Side-chain choices in a nanobody against an acetyltransferase

The target was the [ribosomal protein bS18]-alanine N-acetyltransferase of Gammaproteobacteria: MRQTQLWRLLEGERLVGHGVVQIILDEAHLLNITVKPENQGRGLGLTLLEHLMSRAYAASARECFLEVRDSNTGAFKLYERYGFNEIGRRRDYYPAVGGREDAVVMACTLVD

The starting binder was a 112-residue nanobody: EVQLVESGGGLVQAGGSLRLSCVASGITISNATMAWYRQPPGNERDWVATIGRFRTMYADSVKGRFTVSRDNAKNTLYLQMNSLEPEDTATYYCWDDGRDIWGQGTLVTVSS

Modelled complex:
Amino acid sequence: MRQTQLWRLLEGERLVGHGVVQIILDEAHLLNITVKPENQGRGLGLTLLEHLMSRAYAASARECFLEVRDSNTGAFKLYERYGFNEIGRRRDYYPAVGGREDAVVMACTLVD
Amino acid sequence: EVQLVESGGGLVQAGGSLRLSCVASGITISNATMAWYRQPPGNERDWVATIGRFRTMYADSVKGRFTVSRDNAKNTLYLQMNSLEPEDTATYYCWDDGRDIWGQGTLVTVSS
């Protein structure tokens, strides 16, 4: 609980995104990352990821994990571009229209 | 008290090179997440590159031509710009993510 961190990304006074990371021992878990639609494609997602991973490292994390909907190709590509790799899947993990959807599990090693 | 001061802009012919500097005072920029943005005449600021603890990332339009770096001893961020194109004409700003601080900018004009 007290190791859950919320970080906001601002451009001037405008909130353009945020992220939530949970730190458990040497593991970070990226629970949420959101970039406002009008700010997508400006590198803000990558910048926010770099900020969150740097803060996680300072809090003693050495690896970060996340789950993302199989259909969320945009988020998957963002994570892949940052340096996350797919390490597994959880079948029918998410509720979805017309049934359920897999989660893709990704990880990134935090090396300074 | 915290300041970022850009310099190194000027007029250059297409295909040429420039190196921009951003001197920071009042903060230490080692391991900080910092970025370069540019604002073309009459347009919004566009992301150029981010440098952080783990990753250096570039907009697709400048990848392979621009290199961001920093000199921790001089507390200075650099942007090396090669193979400049007229579309690179803009005021270039450095930005500190952690404090949401911008410099005043340095103008780069690329002539054909």

The site centred on a target helix carrying L46, T47, E50, H51 and Y57. The nanobody's CDR2 lay against this helix and reached target R81, Y82 and the C-terminal tail, while CDR3 reached the strand bearing target L9. Both chains are numbered sequentially. All structures and outcomes here were computed, and none was measured. Each variant was made from the best design so far, called the working design.

Of the starting design and its M57Y variant, the better predicted binder was the starting design, by far. In CDR2, M57 had rested against target L46, E50 and Y82. With tyrosine, no reliable complex emerged, perhaps because a rigid ring could not fit where a flexible chain had.

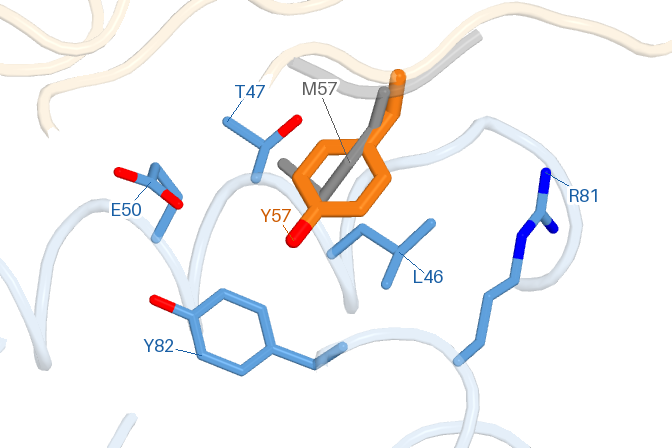
M57Y is shown with the old side chain gray, the new one orange, and target residues including L46, E50 and Y82 blue. Throughout, dashed lines are the polar contacts of just the one model drawn; a bond that most other predictions lack is treated as absent in the text.

D97T, in CDR3, strengthened the predicted association. Aspartate had hydrogen-bonded to target H51, whereas threonine leaned on target T47. Binder W95 shifted from target T47 to L44, and binder W47 gained target L46. An uncharged residue may have better suited this partly nonpolar surface, and D97T entered the working design.

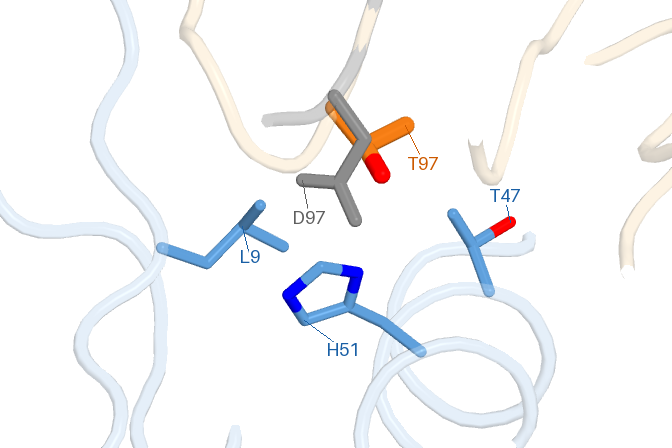
D97T is shown with target L9, T47 and H51.

The variant carrying F54Y and D100G was expected to bind far less tightly than the working design, and could not be placed with confidence. Binder F54 had nestled between target M53, Y57 and the tail, while binder D100 had touched target L10 and hydrogen-bonded to the backbone of target G12. A buried hydroxyl or the lost bond could have been responsible.

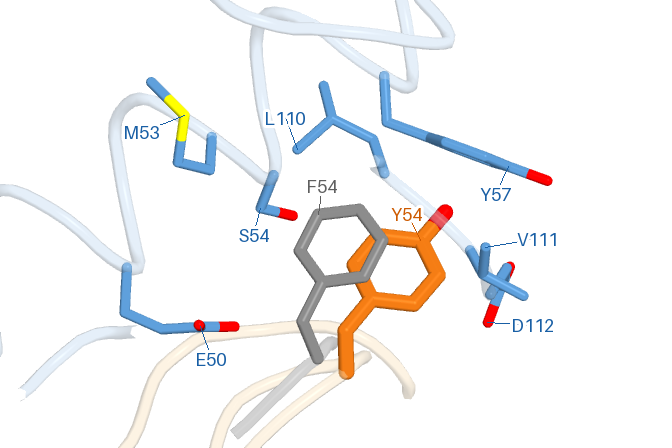
F54Y is overlaid on the earlier pose beside target M53, Y57 and L110.

T97Y left the modelled binder about as sticky toward the target as before. Tyrosine exchanged the contact with target T47 for target L9, H51 and a hydrogen bond to the R8 backbone. Binder T33 gained a bond to target H51, but packing against target L46, E50 and Y82 diminished, possibly cancelling the gains. Threonine stayed.

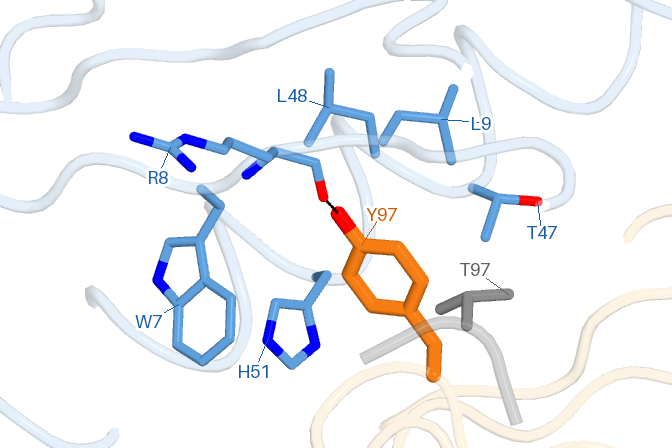
T97Y is shown with target R8, L9, T47 and H51.

The calculation for G52E suggested much poorer binding and gave no dependable pose. In CDR2, G52 had only grazed target E50. Glutamate probably crowded this spot and brought two negative charges together.

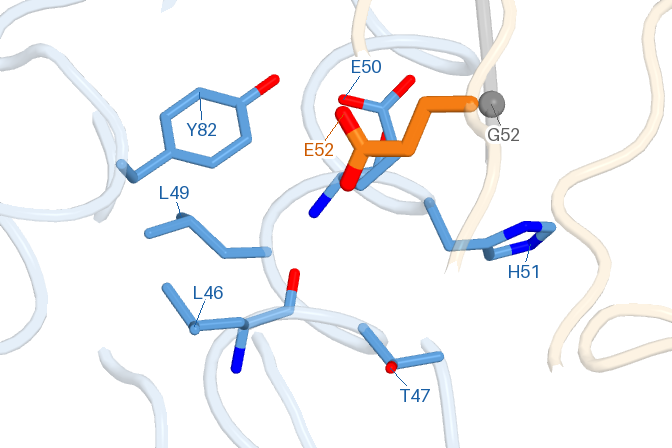
G52E is overlaid on the earlier pose beside target T47, E50 and H51.

After N31Y and F54R, predicted binding deteriorated sharply, leaving the pose uncertain. N31, in CDR1, had merely brushed target S54, whereas binder F54 had lain among target M53, Y57, L110 and V111. A charge among those largely nonpolar neighbours was a plausible cause, although the substitutions were not separated.

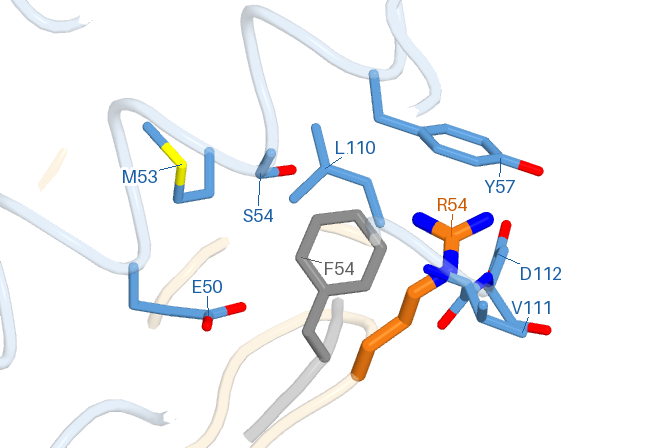
F54R is overlaid on the earlier pose beside target M53, Y57 and V111.

Between the working design and the variant with A59P and T97R, the prediction strongly favored the working design. Binder A59 had made no consistent contact, and binder T97 had touched target T47. Without a credible complex, strain from proline in CDR2 could not be distinguished from a poorly accommodated arginine.

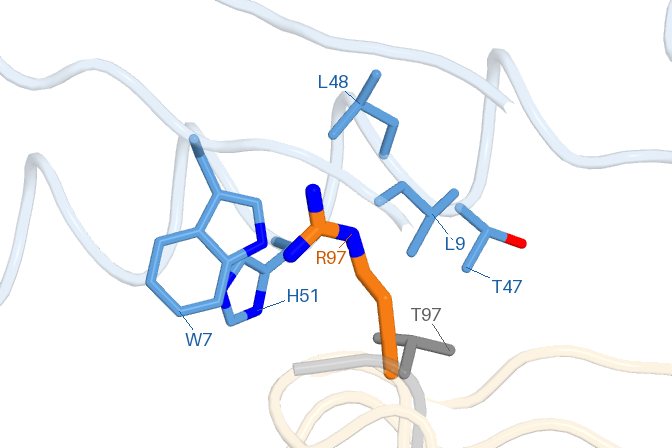
T97R is overlaid on the earlier pose beside target L9, T47 and H51.

T33S with R53Q greatly weakened the computed association. In CDR1, T33 had pressed against target E50 and H51, which serine scarcely reached. In CDR2, glutamine replaced the salt bridge to target D112 with a hydrogen bond and lost target Y57. Binder K63 also approached the like-charged target R81. Any of these changes might have contributed.

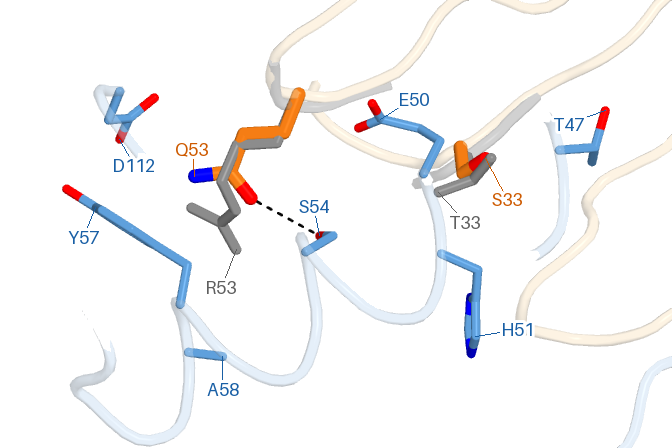
R53Q and T33S are shown with target E50, H51, Y57 and D112.

The variant with F54L and M57L was predicted to bind more tightly. Binder L54 kept target M53, S54, Y57, L110 and D112, along with the backbone hydrogen bond to E50, and binder L57 kept target L46 and Y82. Neither leucine packed against target E50, and binder R53 lost target S54. Contacts were only lost, so they did not readily explain the gain. Both substitutions were carried forward.

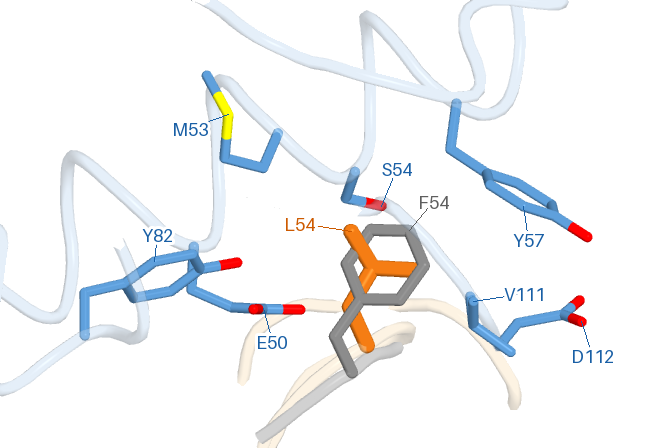
F54L is shown with target E50, M53, Y57 and D112.

T97M made the modelled binder stickier and joined the working design. Threonine had touched target T47 and, by this stage, hydrogen-bonded to target H51. Methionine spanned target L9, T47, L48 and H51, while binder T33 took up a bond to that histidine. The flexible, nonpolar chain apparently filled the space between strand and helix, reaching target L48 as tyrosine had not.

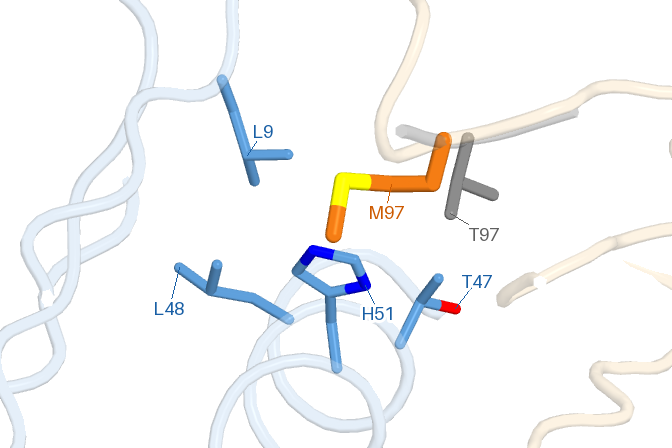
T97M is shown with target L9, T47, L48 and H51.

Modelling G52Y with G98Y suggested far poorer binding, with no trustworthy placement. Binder G52 had skimmed target E50, and G98, in CDR3, had skimmed target W7 and H51. Either ring might have lacked room or restricted a backbone that relied on glycine.

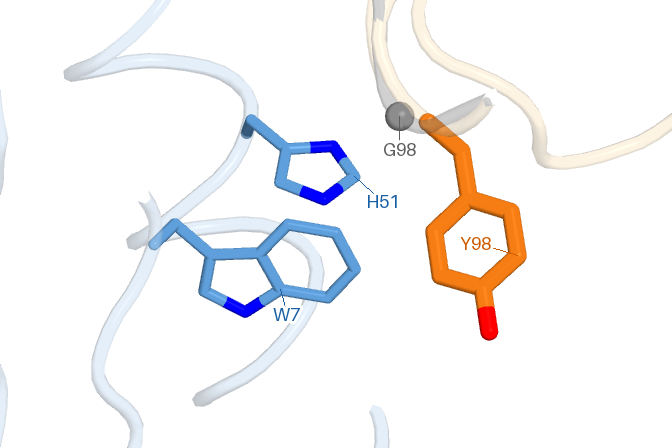
G98Y is overlaid on the earlier pose beside target W7 and H51.

Predicted binding fell steeply after L54P and G98Y. Tyrosine settled against target W7 and H51, but proline lost target S54 and Y57 and the backbone hydrogen bond to target E50. Proline has no amide hydrogen to donate, which could explain the missing bond, although the tyrosine may also have been costly.

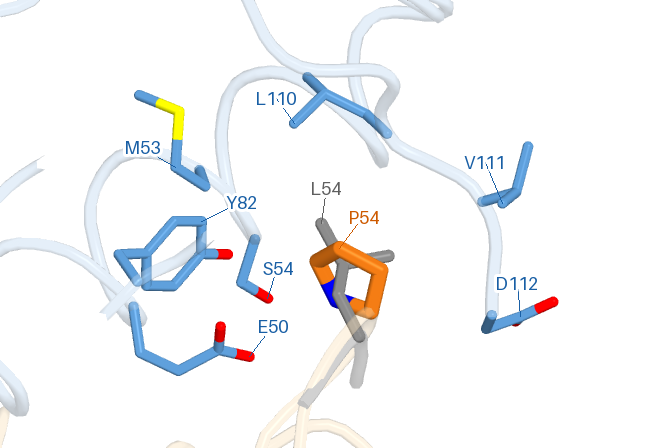
L54P is shown with target E50, M53, S54 and L110.

Compared with the variant bearing T33L and D100M, the working design was much the better predicted binder. Leucine touched target T47, E50 and H51 but could not hydrogen-bond to the histidine. Methionine lay along target L9, L10 and E11, where aspartate had made only glancing contact. The added packing evidently did not offset the cost, which may have included the lost bond.

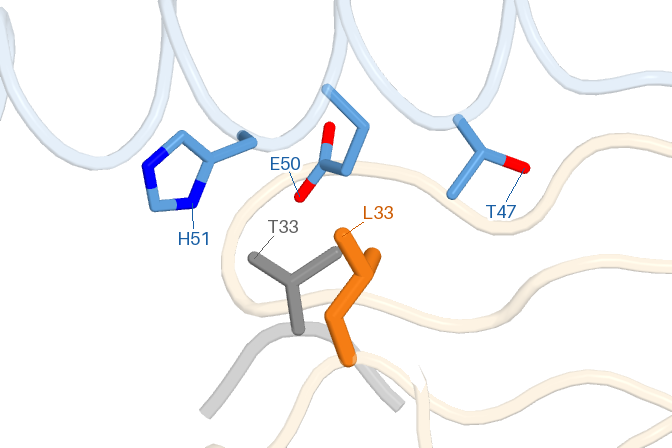
T33L is shown with target T47, E50 and H51.

R53G with G98P left the computed association about the same, and neither was kept. Glycine gave up target Y57 and the salt bridge to target D112 but preserved the backbone bond to target E50, while proline rested on target H51. The arginine side chain thus seemed dispensable, unless proline compensated for its loss.

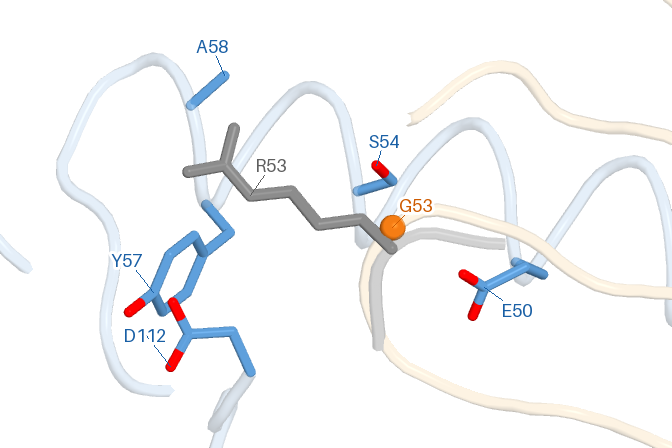
R53G is shown with target E50, Y57 and D112.

The T33V variant was expected to bind less tightly. Valine resembles threonine in shape but has a methyl in place of the hydroxyl. It touched target E50 and H51 without the hydrogen bond to H51, and binder M97 lost target L48. This single substitution pointed to a useful role for the hydroxyl.

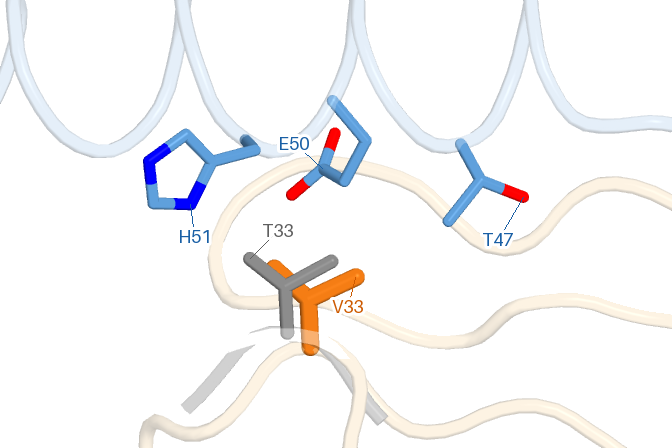
T33V is shown with target T47, E50 and H51.

G98F rendered the modelled binder less sticky. Phenylalanine lay against target W7 and H51, which glycine had hardly reached, so the contacts did not explain the decline. The loop may have accommodated a bulky residue poorly.

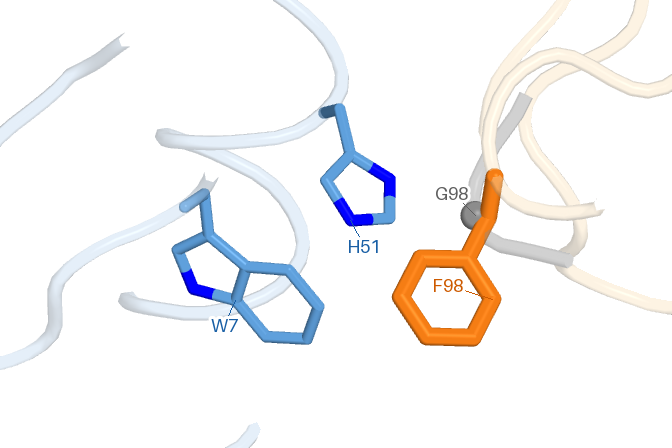
G98F is shown with target W7 and H51.

The prediction for T33H with T50A indicated much poorer binding, and no convincing complex formed. Binder T33 had hydrogen-bonded to target H51, and binder T50, in CDR2, to target T47. Removing both hydroxyls probably loosened the hold on the helix, though histidine's bulk could also have mattered.

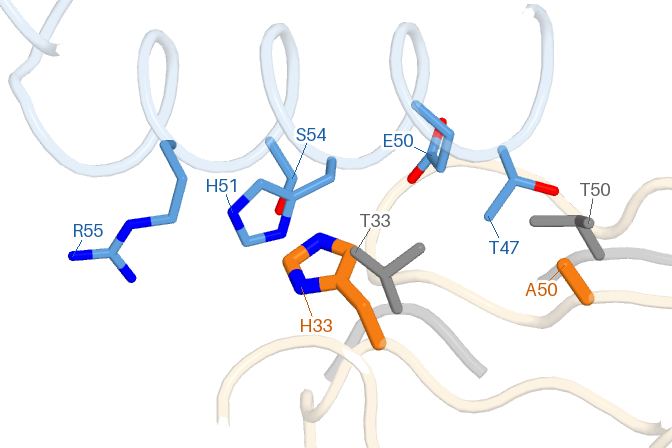
T33H and T50A are shown with target T47, E50 and H51.

The best design carried F54L, M57L and D97M, the last reached by way of threonine. Its modelled interface was confident, and it was predicted to bind far better than the start: EVQLVESGGGLVQAGGSLRLSCVASGITISNATMAWYRQPPGNERDWVATIGRLRTLYADSVKGRFTVSRDNAKNTLYLQMNSLEPEDTATYYCWDMGRDIWGQGTLVTVSS

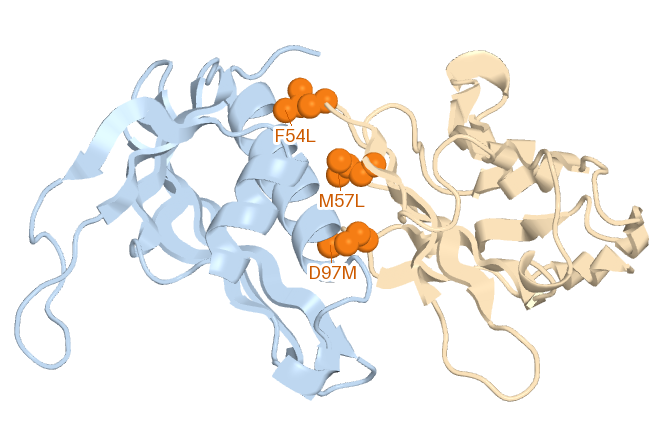
The final complex is shown with the target pale blue, the binder pale orange, and side chains that differ from the start as orange spheres.

For this target, the predictions favored aliphatic side chains around the central helix. Methionine at binder position 97 reached target L9 and L48. Leucines at 54 and 57, tested only together, met target M53, Y57 and L110, and target L46 and Y82, respectively. Among polar contacts, they favored threonine at 33 for its bond to target H51. The best design also kept binder T50 against target T47, backbone bonds from binder residues 53 to 55 to target E50, and packing by binder W47 and W95. Framework E44 and D60, never varied, formed salt bridges with target R42 and R81.

The predictions disfavored tyrosine at binder position 57, glutamate in place of G52, valine at 33 and phenylalanine at 98. Tyrosine, arginine or proline at 54 and arginine at 97 were also suspect, although each appeared only alongside another substitution. Overall, they favored nonpolar side chains that fitted the available space while preserving the hydrogen bonds to the target helix.